Designing a Minibinder Against a DUF4177 Domain

A phenylalanine on a β-strand lies at the centre of this binding site, with small polar residues beside it and a helix running alongside. The target is a DUF4177 domain-containing protein from Eubacteriales, possibly one domain of a longer chain, and the binder is an 86-residue minibinder. All structures and binding outcomes described here are computed predictions, not measurements.

Target sequence: MTYKTIVIDQVKKAKKLAMEIENKANEMAKSDWELVTFSTVASGKAVLVFRTQNDAAAEPEKEETPATKENDGTEK

Starting binder: MSEEERKAMLQLLINARVSEFARRRMREEPGISEGRLRRDLDRFGRRLVEEVAEAHGVSPAMRRYLQAMRRLFVRIVTRNAIAARS

Computed backbone of the complex, before any changes:
Amino acid sequence: MTYKTIVIDQVKKAKKLAMEIENKANEMAKSDWELVTFSTVASGKAVLVFRTQNDAAAEPEKEETPATKENDGTEK
Amino acid sequence: MSEEERKAMLQLLINARVSEFARRRMREEPGISEGRLRRDLDRFGRRLVEEVAEAHGVSPAMRRYLQAMRRLFVRIVTRNAIAARS
């Protein structure tokens, strides 16, 4: 099981931010990534956590978690 | 804790509880329809946000925000749970 974090940024309006979150979740679902959780962490920014059990879907990003320093435990 | 950090923490708390409830519902009733699952999660999530809002003394604006984000998460979780079953 592999996890991935995606940041949505520069979306100042809350309604548009919500739409972007849902669009990203739907996009990732097409490649077998399930949204685990999300949080809006600052004006115009949201952090989304995805996971997959499909090793093929995860291979391209395995070694390159972006240096996710903003991961406040991101998931915490 | 800043208001932004509190908002983020409360969203994570709510989302975790909604996810746990969804897994429980799917275990209890594996054939549950998407419509019933969504309704059950929405009812659970709405009550949860009200309880969280009261316990943490959040403003009415924050409560409305948490409800909106909870509704969004419920939609996504419902779809994911049904898709994973097939």

Helix 1 of the starting binder follows the target strand from T37 to T40. Helix 3 covers the central phenylalanine, target F38, and meets the target helix around E22. Each design is made from the parent sequence, meaning the best so far, and compared with it.

1. Once K7Y and R75D are made, the binder is predicted to grip the target far more loosely than the parent sequence does. In helix 3, R75 forms a salt bridge with target E22, whereas aspartate puts a negative charge beside that glutamate. In helix 1, K7 only grazes target T40, and tyrosine finds no steady partner. Charge repulsion is the likelier cause, although the substitutions are not tested separately. Neither is kept.

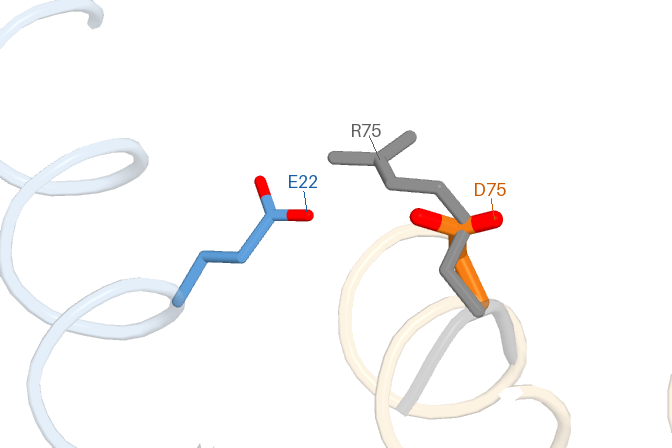
Binder substitution R75D beside target E22, with the old side chain in gray, the new one in orange and the target in blue. The close-ups each come from a single predicted structure, whose polar contacts are dashed; the description keeps to bonds found in a majority of the models.

2. The A8R variant, set against the parent sequence, is predicted to bind more weakly. A8 in helix 1 makes a backbone hydrogen bond with target S39, while arginine loses that bond and only brushes target S39 and V41. A small side chain probably lets the helix approach the strand more closely, and alanine stays.

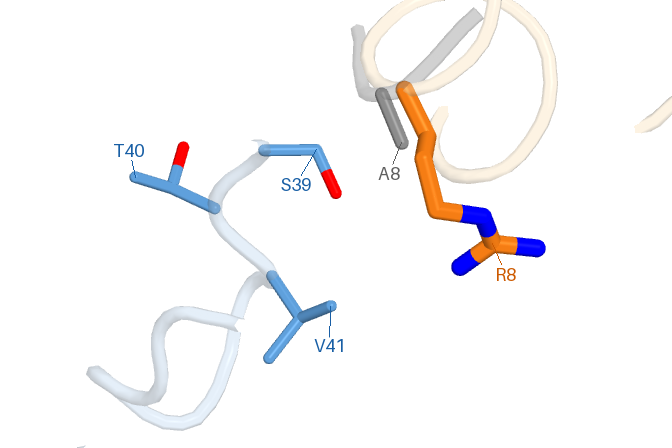
Binder substitution A8R with target S39, T40 and V41.

3. Predicted binding after K7S and R79W is essentially unchanged. Serine gives up the light touch of K7 on target T40. Tryptophan, in helix 3, loses the arginine's salt bridge to target E22 and its hydrogen bond to target N26. Binder R75 now packs against E22, which may compensate. The parent sequence stands.

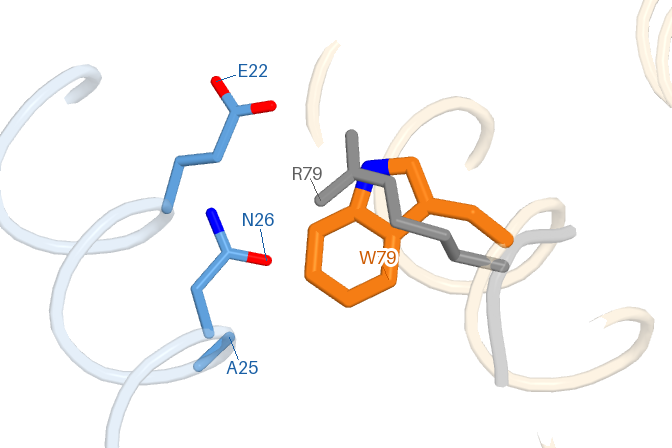
Binder substitution R79W with target E22, A25 and N26.

4. The Y65R variant is expected to show stronger binding than the parent sequence. Y65 in helix 3 packs against target T40 and hydrogen bonds to it, yet arginine makes no steady contact here. The gains appear in helix 1, where K7 hydrogen bonds to target T40 and Q11 to target S39, while binder N15, L72 and I76 lose some contact. Removing the ring may free T40 for helix 1, though the contacts give no clear explanation. Y65R is carried forward.

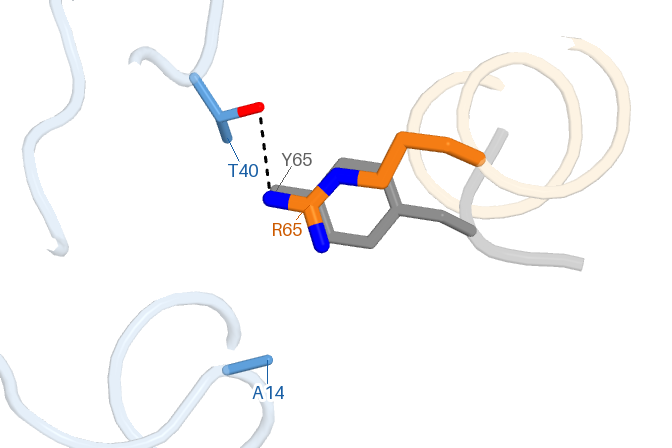
Binder substitution Y65R with target A14 and T40.

5. The computed outcome for L12A with R23I, relative to the parent sequence, is a large loss. Both positions lie in helix 1. L12 rests on target F38 and S39 and makes a backbone hydrogen bond with target T37. R23 forms a salt bridge with target E34, although it also lies near the like charge of target R51. The variant cannot be placed on the target with confidence, so lost packing and lost charge pairing are only possible explanations. Both substitutions are discarded.

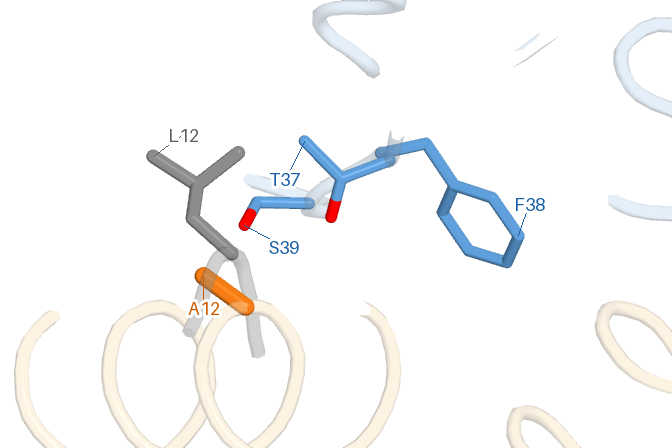
Binder substitution L12A with target T37, F38 and S39.

6. Once L12M is made, the modelled binder holds the target about as tightly as the parent sequence does. Methionine preserves the leucine's contacts and adds packing against target T37, while binder I76 loses touch with target I21. A flexible nonpolar side chain of similar size appears to serve equally well, and leucine is retained.

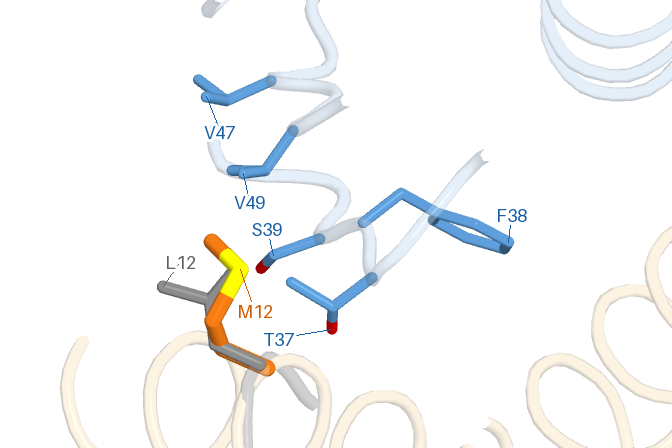
Binder substitution L12M with target T37, F38, S39, V47 and V49.

7. Compared with the parent sequence, the variant carrying L66F and A68I is predicted to bind more tightly. Neither original helix 3 residue makes steady contact with the target, and F66 makes none either. I68, however, reaches A14 and K15 on the target helix. Helix 1 also adjusts: K7 and Q11 lose hydrogen bonds, but A8 packs against target V41, Q11 packs against target F38, and N15 regains its hydrogen bond to target T37. The added nonpolar contact of isoleucine is the most direct explanation, though F66 could contribute indirectly. Both enter the parent sequence.

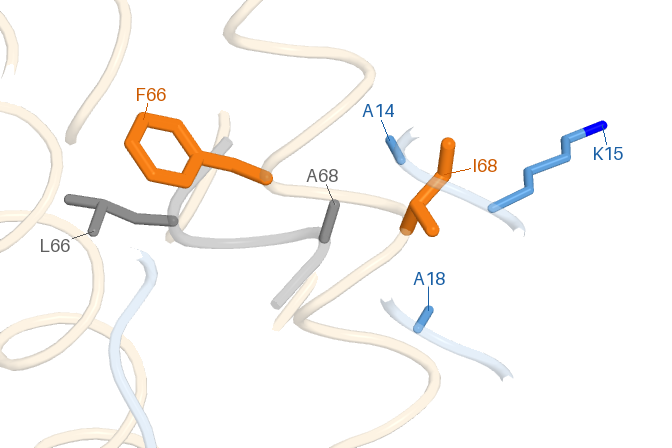
Binder substitutions A68I and L66F with target A14, K15 and A18.

8. Binding after A8R and R79E is predicted to be reduced. R8 still lies against target V41 but again lacks the backbone hydrogen bond with target S39. E79 loses the hydrogen bond to target N26 and gains nothing in return. The result agrees with that of A8R alone, leaving the cost of R79E uncertain. Neither is adopted.

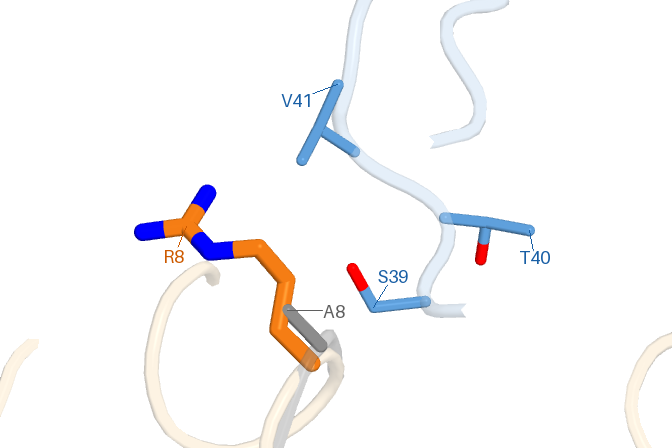
Binder substitution A8R near target S39, T40 and V41.

9. The L12G variant is expected to show weaker binding than the parent sequence. Leucine packs against target S39, which glycine scarcely reaches, and binder A8 also loses its contact with target V41. Glycine has no side chain to bury and tends to destabilize helices. Together with the tolerance of methionine, this suggests that position 12 needs nonpolar bulk. Leucine stays.

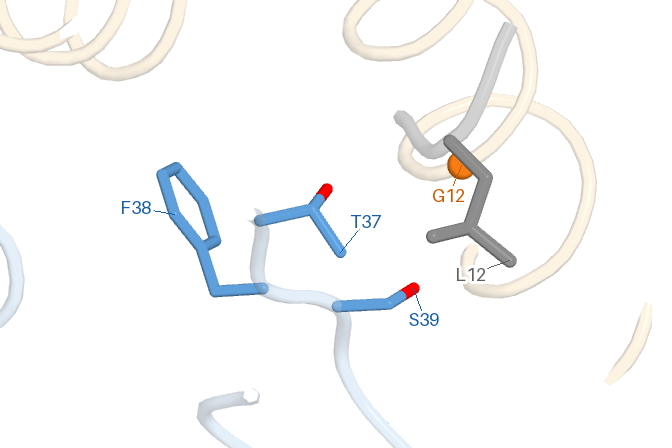
Binder substitution L12G with target T37, F38 and S39.

10. The predicted outcome for E4S, with the parent sequence as the point of comparison, is a wash. Near the start of helix 1, E4 rests against target A42, whereas serine hydrogen bonds to the backbone of target V41. One peripheral contact seems to replace another of similar value, and the substitution is not kept.

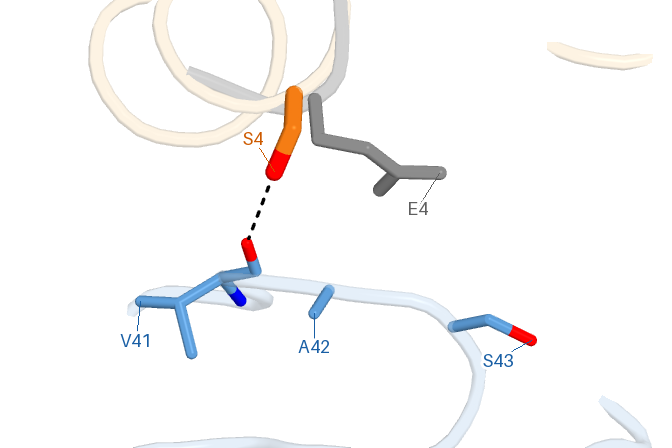
Binder substitution E4S with target V41, A42 and S43.

11. Once E4F and N15A are made, the binder's computed grip is far looser than that of the parent sequence. N15 in helix 1 hydrogen bonds to target T37 and to the backbone of target F38. Its amide can both donate and accept hydrogen bonds, which suits a strand with exposed polar groups, and the methyl group of alanine can do neither. Binder Q11 gains a hydrogen bond to target T40 but loses its packing on the strand, while F4 only skims target V41. Losing the amide probably matters most, although E4F may share the cost. Both are dropped.

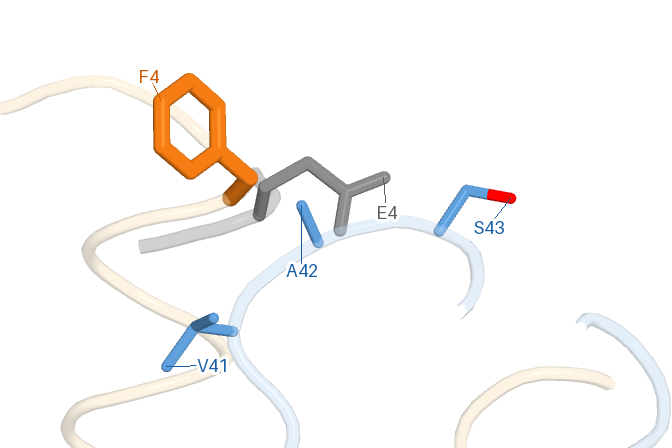
Binder substitution E4F with target V41, A42 and S43.

12. Set against the parent sequence, the variant with K7Q and L72A is predicted to bind more tightly. K7 has no steady partner at this stage, whereas glutamine packs against target V41 and hydrogen bonds to the backbone of target A42. Binder E4 and Q11 gain hydrogen bonds to target S43 and T40, respectively, while binder A8 and N80 lose theirs. In helix 3, alanine gives up nearly all of the leucine's packing against target A18, I21, E22 and F38. The smaller residue may let helix 1 settle differently, or Q7 may simply outweigh the loss. Both substitutions are carried forward.

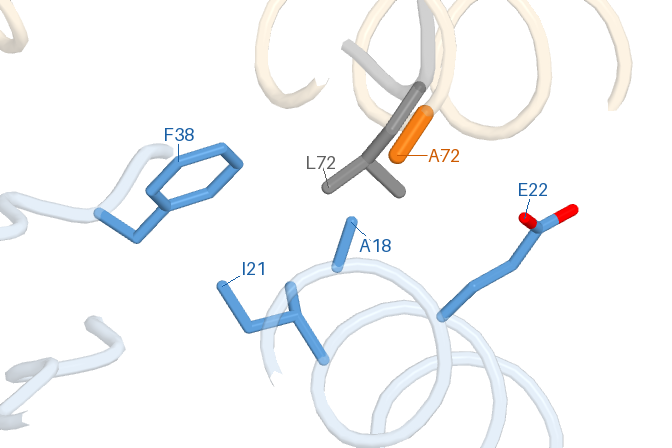
Binder substitution L72A with target A18, I21, E22 and F38.

13. Predicted binding after I76V and N80L is greatly reduced. Toward the end of helix 3, I76 spans target E22, A25 and L35, and N80 lies against target E34. Valine may be too short to fill the space between helix and strand, and leucine would bring a nonpolar group beside a charge. No reliable bound arrangement emerges for the variant, so both explanations remain tentative. The parent sequence is retained.

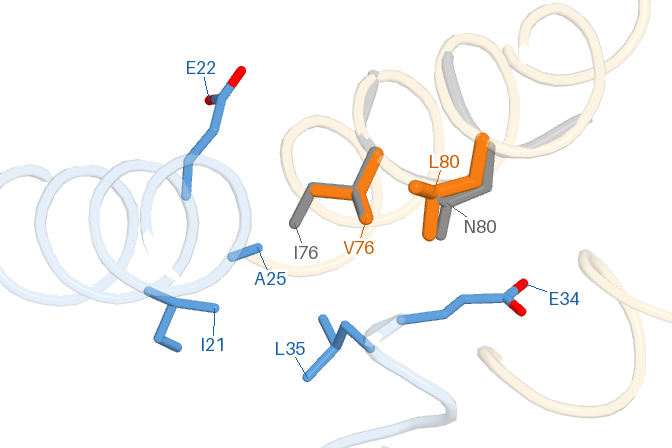
Binder substitutions I76V and N80L, overlaid on the pose of the parent sequence, with target I21, E22, A25, E34 and L35.

14. The variant with N15Q and I68Q is expected to show far weaker binding than the parent sequence. The local contacts do little to explain this: Q15 keeps the hydrogen bonds to target T37 and F38 and adds packing on F38, and Q68 still meets target A14 and K15. Farther away, binder Q7 loses its hold on target V41 and A42, and binder E4 loses its hydrogen bond to target S43. The longer amide at position 15 may shift helix 1, and a polar residue at 68 may bury less favorably than isoleucine. Neither is kept.

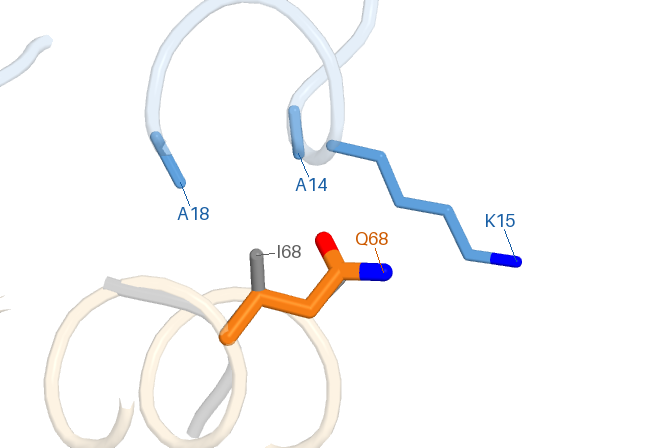
Binder substitution I68Q with target A14, K15 and A18.

15. The modelled outcome for N15Q with R65F, relative to the parent sequence, is a large loss. By now R65 packs against target A14 and A42 and hydrogen bonds to the backbone of target V41. Phenylalanine lies on target A14 and T40, but its ring cannot make that bond. Q15 again keeps its hydrogen bonds while binder E4 and Q7 lose contacts. The repeated pattern casts suspicion on N15Q, although it is never tested alone. Both substitutions are discarded.

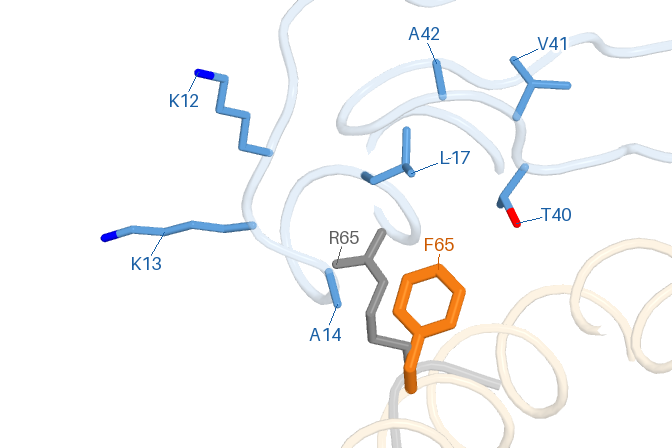
Binder substitution R65F with target residues including A14, T40, V41 and A42.

16. Once E4S is made in the current parent sequence, the predicted grip stays about the same. Here E4 packs against target V41 and hydrogen bonds to target S43, and serine keeps only a faint touch on V41. These contacts at the rim apparently contribute little by themselves. Glutamate remains.

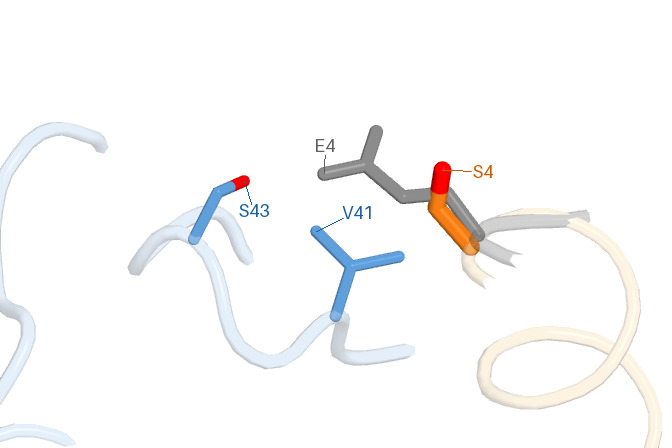
Binder substitution E4S with target V41 and S43.

17. The M62Y variant is expected to bind on par with the parent sequence. M62 in helix 3 hardly reaches target A42, whereas tyrosine packs against it and hydrogen bonds to its backbone. Binder R65 loses its own contact with A42, so the changes may cancel. The substitution is not adopted.

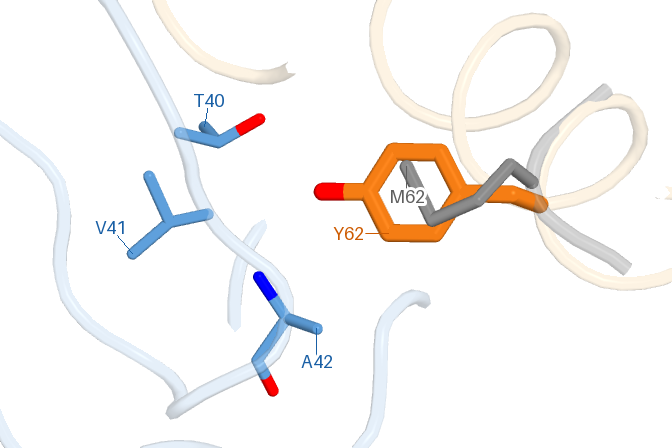
Binder substitution M62Y with target T40, V41 and A42.

The best overall is design 12, which carries K7Q, Y65R, L66F, A68I and L72A. It is predicted to bind far better than the starting binder, and its interface is modelled with confidence.

Final binder: MSEEERQAMLQLLINARVSEFARRRMREEPGISEGRLRRDLDRFGRRLVEEVAEAHGVSPAMRRRFQIMRRAFVRIVTRNAIAARS

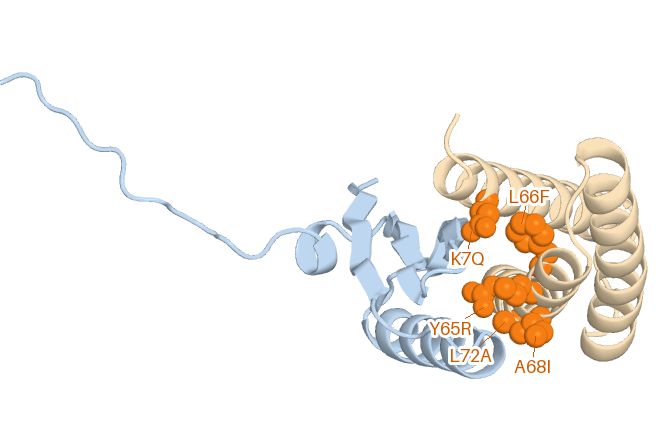
The whole final complex, with the target in pale blue, the binder in pale orange and the side chains that differ from the start as orange spheres.

Along the target strand, the predictions favor a helix 1 that combines hydrogen-bonding amides with nonpolar packing. This means asparagine at binder position 15 for target T37 and the F38 backbone, glutamines at 7 and 11 farther along the strand, and leucine or methionine at 12. Position 8 appears best kept small, while position 4 accepts glutamate or serine.

In helix 3, the favored design covers target F38 with M69 and F73, neither of which is varied, and sets isoleucines at 68 and 76 against the target helix. It has arginine at 65 for the backbone of target V41 and at 75 for the charge of target E22. Position 72 can be as small as alanine, at least alongside Q7.

The predictions argue most directly against arginine at binder position 8, glycine at 12 and a return to tyrosine at 65. On the less certain evidence of paired substitutions, they also disfavor a negative charge near target E22, a shorter or longer side chain at 15, a polar residue at 68, and a smaller residue at 76 combined with a nonpolar one at 80.